Fitting a minibinder to a YHS domain-containing protein

How do you cover a patch of protein where oily side chains sit right beside charged ones? Burying the oily groups pays, but stripping water from a charge costs, unless it gains a partner. That is the problem posed by our target, a YHS domain-containing protein from an unclassified Stappia. Nothing here rests on a binding measurement; every structure and effect is a prediction.

The target sequence, possibly just one domain, is: MAVIAATLATSDARAQDFATDTMSGYALGGHDPVAYFIVRRPREGLPRHEVRWGGTIWVFVNEGNQAAFEADPEIYAPHLAGCDPVALADGFVTAGNPRVFALYETRLLLFHSEINRFLFLADPKSQITAAEENAERQGCGGR

Our starting binder, with 82 residues, is: QDEKDEAKEAFIKIMREIIELITDPELLEQAKELMEAILSSGLDGDQLERLLKKLLKILKIFKKKAKKRKKDRDEDEDEDDQ

The binder's second helix lays Leu27, Ala31, Leu34 and Ile38 along a target helix bearing Ile115, Phe118 and Leu121. Its third helix reaches the target's Leu119, Ala122 and Asp123, and pairs Lys54 with the target's Asp90. Each mutant is made from the working design, the best so far, and compared with it. Mutations are always in the binder.

We begin with Ile22Val and Leu43Asn, both in loops. Ile22 grazes the target's Phe118, while Leu43 has no lasting partner. This is likely a poorer binder than the working design. Neither new residue holds on to the target. Losing that light touch could matter, but so could a change in the other loop.

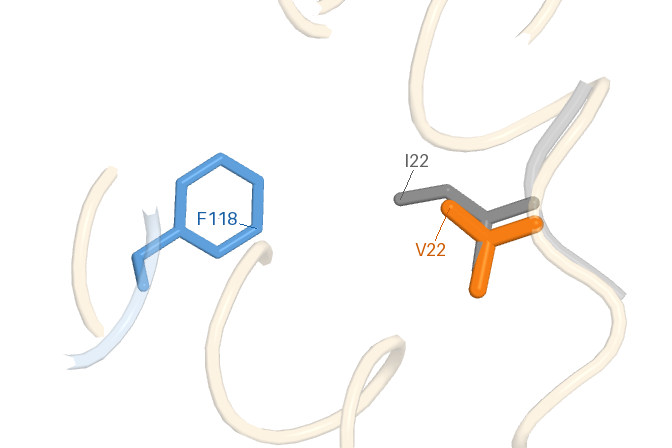
Ile22Val beside Phe118, with the old side chain gray, the new one orange and target residues blue. Throughout, dashed lines are the polar contacts of just the one model drawn; a bond that most other predictions lack is treated as absent in the text.

Ile18Thr changes a first-helix residue that also brushes the target's Phe118. Its predicted engagement with the target fades. Threonine keeps the faint contact, so perhaps the cost lies in putting a hydroxyl into oily surroundings.

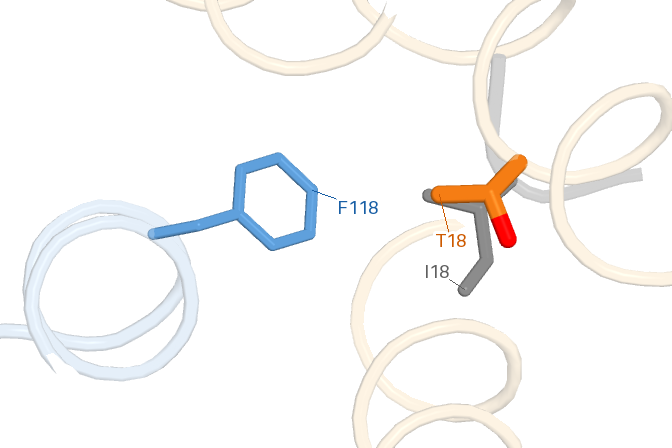
Ile18Thr near the target's Phe118.

Now take Ala37Gln, on the second helix, where alanine makes no steady contact. The model expects binding to rise. Glutamine just reaches the target's Glu114, and the binder's Ile58 settles against the target's Leu119. A longer polar side chain plausibly suits this charged edge. Gln37 joins the working design.

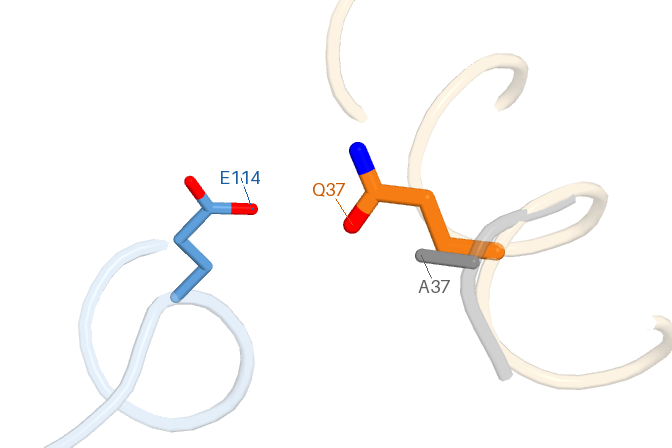
Ala37Gln with the target's Glu114.

Leu34Ala comes with Lys65Arg. Leu34 rests on the target's Ile115 and Phe118, and Lys65 only skims its Ala122. The predicted effect on affinity is beneficial. Ala34 sits against Glu114 and Ile115, and Arg65 hydrogen-bonds to the backbone of Ala122. The binder's Met15 and Ile22 now meet Phe118, and its Glu33 forms a salt bridge with the target's Arg117. A smaller residue may let the helices seat better, though the arginine could be responsible. We keep both.

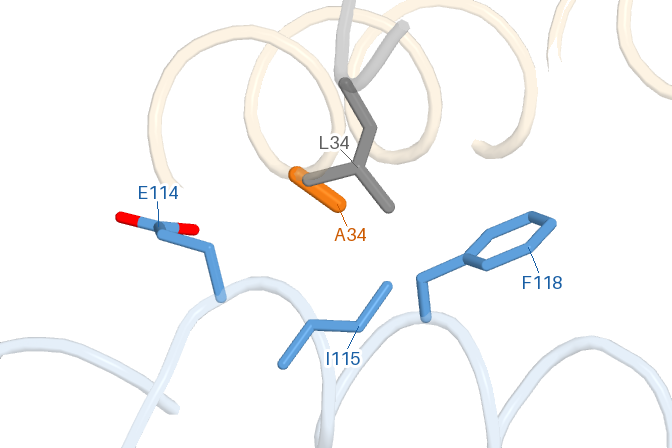
Leu34Ala among the target's Glu114, Ile115 and Phe118.

Next come Ala34Phe and Leu55Ile. Ala34 lies on the target's Glu114 and Ile115, and Leu55 lightly touches Phe118 and Leu119. The result is likely a far poorer binder. Phe34 reaches Ile115 and Phe118, but Ile55 loses touch, the Glu33 salt bridge breaks, and Gln37 loses a hydrogen bond to the backbone of Glu114. The ring may prop the surfaces apart, although isoleucine could share the blame.

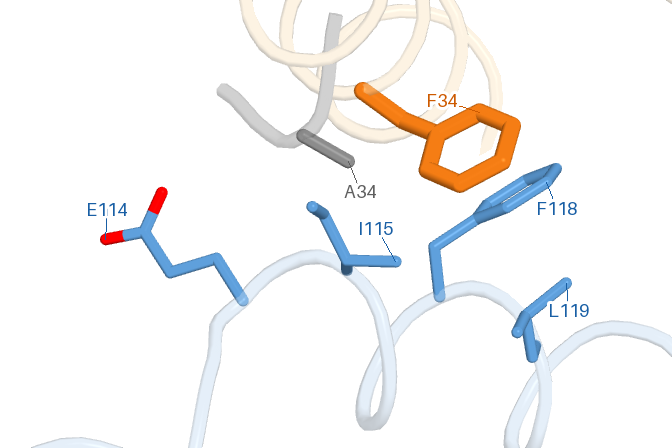
Ala34Phe with the target's Glu114, Ile115, Phe118 and Leu119.

Glu33Arg and Lys57Glu reverse two charges. Glu33 pairs with the target's Arg117 but lies near its like-charged Glu114, and Lys57 has no steady partner. Modelled engagement remains steady. Arg33 pairs with Glu114 and now faces Arg117, while Glu57 stays free. We seem to have traded one attraction and one repulsion for their opposites.

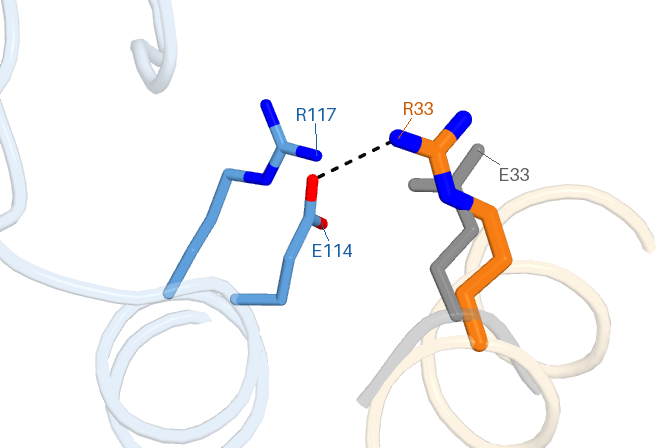
Glu33Arg by the target's Glu114 and Arg117.

Met15Gln replaces a first-helix methionine that leans on the target's Phe118. The model expects binding to fall sharply. Glutamine, similar in length but polar, makes no lasting contact. This single mutation suggests that the ring needs a nonpolar neighbor here.

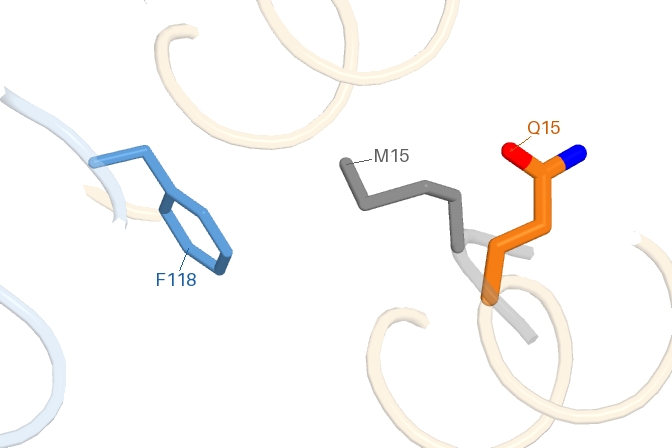
Met15Gln and the target's Phe118.

Lys32Glu reverses a second-helix charge that has no regular contact with the target. No effect on affinity is expected. Glutamate finds no partner either, presumably because this position faces water.

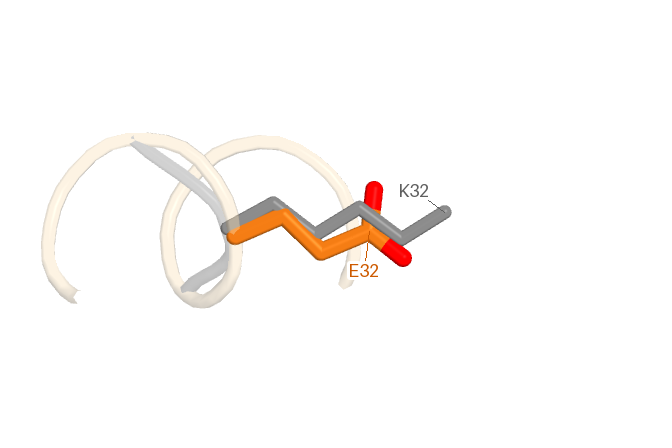
Lys32Glu, with no target residue close enough to draw.

Glu33Arg returns, now with Ile38Leu. Glu33 still sits by the target's Glu114 and Arg117, and Ile38 rests on Ile115. This mutant is likely on par with the working design. Arg33 lies against Glu114, with Arg117 still close, and Leu38 keeps the Ile115 contact. Either isomer apparently supplies enough hydrocarbon.

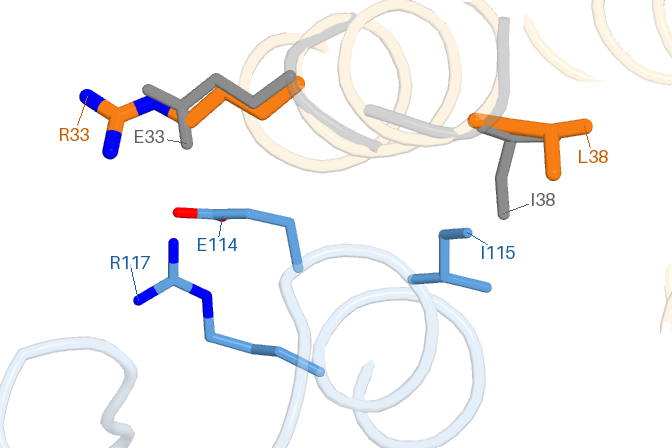
Glu33Arg and Ile38Leu with the target's Glu114, Ile115 and Arg117.

Consider Gln30Ala with Leu51Met. Gln30 lies across the target's Arg117 and Leu121, and Leu51, on the third helix, touches Ile115. Predicted engagement intensifies. Ala30 meets Phe118, and Met51 spans Ile115 and Leu119. The binder's Arg50 and Lys54 gain contacts with the target's Asp90 and Val86, respectively, though Phe62 and Arg65 let go of Ala122. Less bulk at one position and more reach at the other may improve the fit, but we cannot divide the credit. Both mutations go forward.

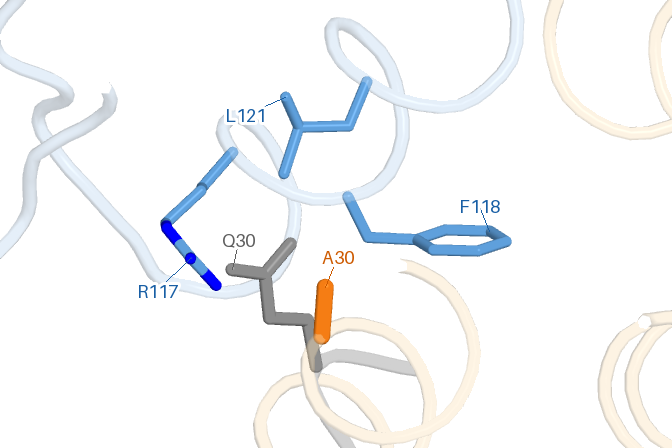
Gln30Ala near the target's Arg117, Phe118 and Leu121.

In Glu33Asp with Asp81Arg, the old glutamate lies against the target's Glu114, and Asp81, near the binder's end, has no partner. The model expects binding to hold. Asp33 bridges to Arg117 but stays beside Glu114, which may offset any gain. Arg81 remains unengaged.

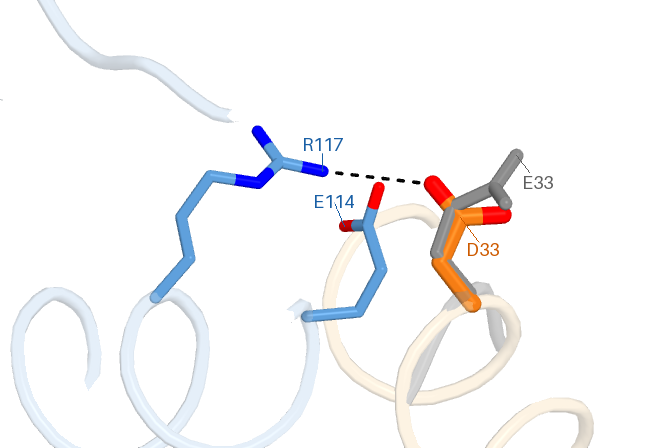
Glu33Asp with the target's Glu114 and Arg117.

Leu56Gln alters a third-helix residue with no stable target contact. The predicted effect on affinity is detrimental. Gln56 makes none either, yet the binder's Arg50 leaves the target's Asp90 and Phe92, and Met51 leaves Leu119. Perhaps leucine supports the binder's own fold and so positions this helix.

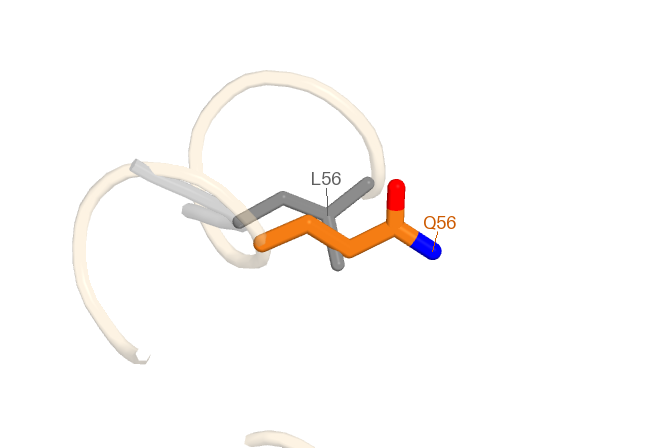
Leu56Gln, with no target residue near enough to show.

Now we have Ala30Ser and Met51Phe. Ala30 touches the target's Phe118, and Met51 covers Ile115 and Leu119. The mutant likely binds about as well as the working design. Serine adds a hydrogen bond to the Phe118 backbone, and phenylalanine keeps both of methionine's partners. The binder's Glu26 pairs with Arg117, but Arg50 and Lys54 lose contacts, so gains and losses may cancel.

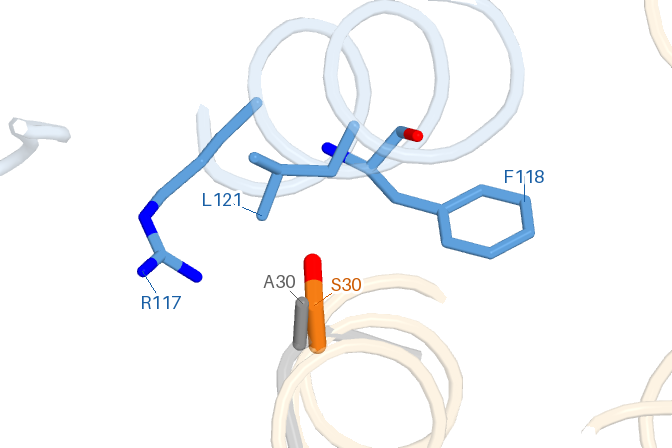
Ala30Ser beside the target's Arg117, Phe118 and Leu121.

Phe11Leu is paired with Leu27Ile. Phe11 rests on the target's Ile115, and Leu27 on Phe118, Leu121 and Ala122. Computed engagement stays level. Leu11 loses contact and Ile27 gives up Ala122, but the binder's Phe62 picks up Ala122 and Ile58 reaches Phe118. Other oily residues seem to compensate.

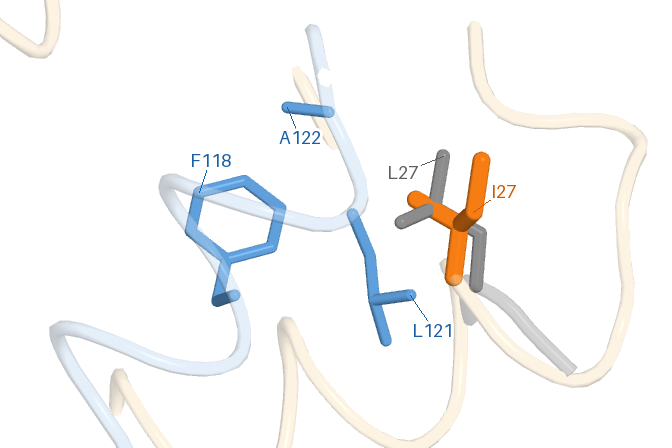
Leu27Ile against the target's Phe118, Leu121 and Ala122.

Then come Ala31Asn and Glu33Ala. Ala31 sits on the target's Phe118, and Glu33 against Glu114. The model expects binding to drop steeply. Ala33 makes no contact, while Asn31 hydrogen-bonds to the backbone of Leu121 and Ala122. The whole binder shifts, pulling Leu27 off Phe118, Leu121 and Ala122. Asparagine may be too large or polar for this spot, though the two mutations are not separated. New hydrogen bonds need not mean a better design.

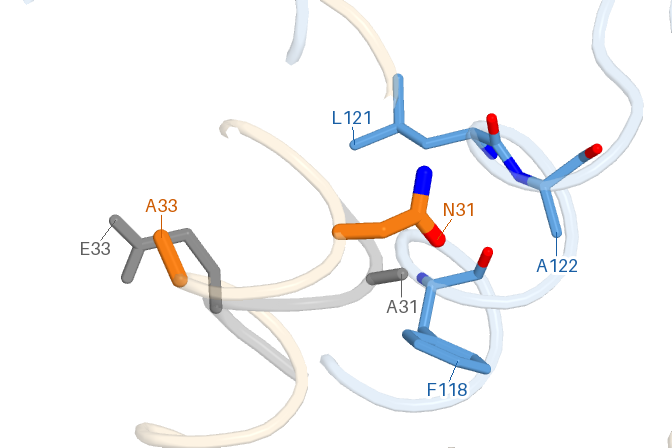
Ala31Asn and Glu33Ala with the target's Phe118, Leu121 and Ala122, the old binder laid onto the new pose.

Glu33Asp by itself shortens the acid lying against the target's Glu114. We expect no effect on affinity. Aspartate keeps both the contact and the like-charge encounter, so side-chain length appears to matter little here.

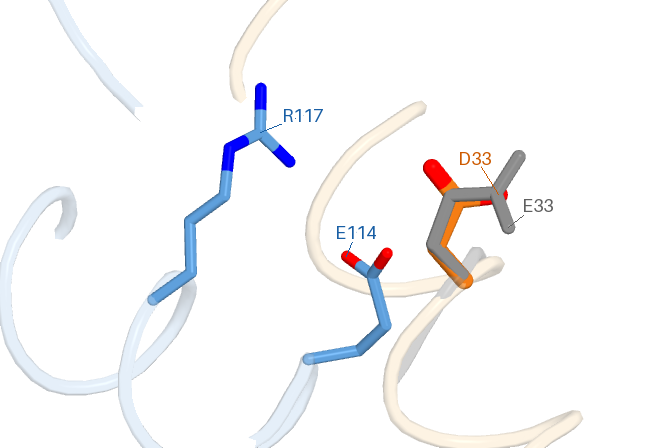
Glu33Asp near the target's Glu114 and Arg117.

Ile18Val and Leu27Val trim two side chains. Ile18 grazes the target's Phe118, and Leu27 covers Phe118, Leu121 and Ala122. This is likely an even match for the working design. Both valines preserve those contacts. Valine has nearly threonine's shape, which suggests that polarity, more than size, was the earlier trouble at position 18.

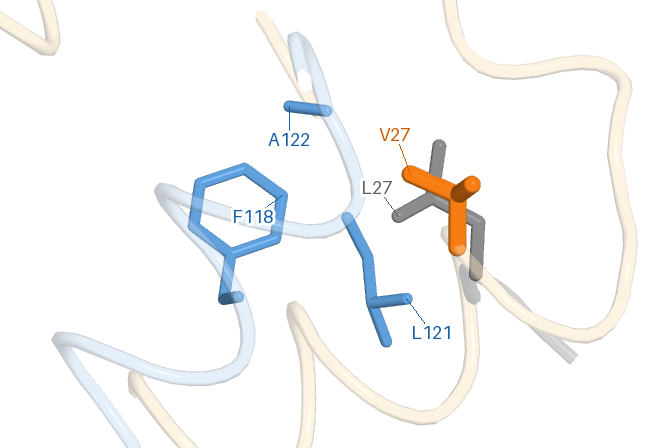
Leu27Val with the target's Phe118, Leu121 and Ala122.

The best design overall carries Gln30Ala, Leu34Ala, Ala37Gln, Leu51Met and Lys65Arg. It is predicted to bind far better than the start, with a confidently modelled interface.

Its sequence is: QDEKDEAKEAFIKIMREIIELITDPELLEAAKEAMEQILSSGLDGDQLERMLKKLLKILKIFKKRAKKRKKDRDEDEDEDDQ

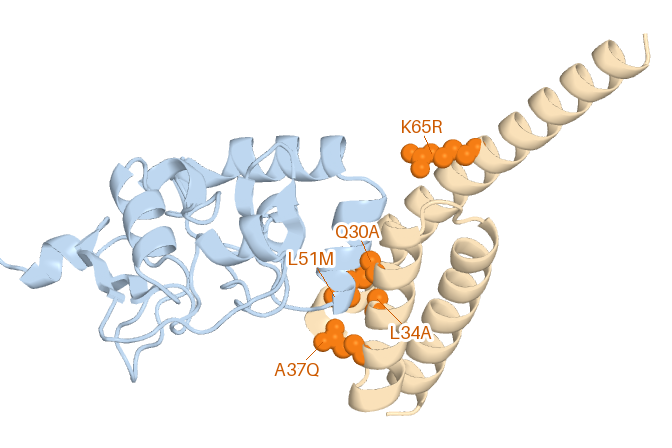
The final complex, with the target pale blue, the binder pale orange and side chains that differ from the start as orange spheres.

So what does this target want? The predictions favor nonpolar cover for its Ile115, Phe118 and Leu119. On the binder, that means methionine at 15, an aliphatic residue at 27, isoleucine or leucine at 38, methionine or phenylalanine at 51, and isoleucine at 58. Along the facing side of the second helix, they favor small residues at 30, 31 and 34, although that evidence comes from paired mutations.

At the rim, they favor glutamine at 37, which in the final model hydrogen-bonds to the backbone of the target's Glu114 and Ile115. The binder's Arg50 and Lys54 pair with the target's Asp90, and Lys57 with Asp123, though that last position tolerated a charge reversal earlier. Positions 32 and 33 accept either charge.

The predictions argue against polar replacements at binder positions 15, 18 and 56, even where direct contact is faint or absent, and probably against a ring at 34 or asparagine at 31. What they favor is a close, oily fit around the target's Phe118, with the charges kept at its edges.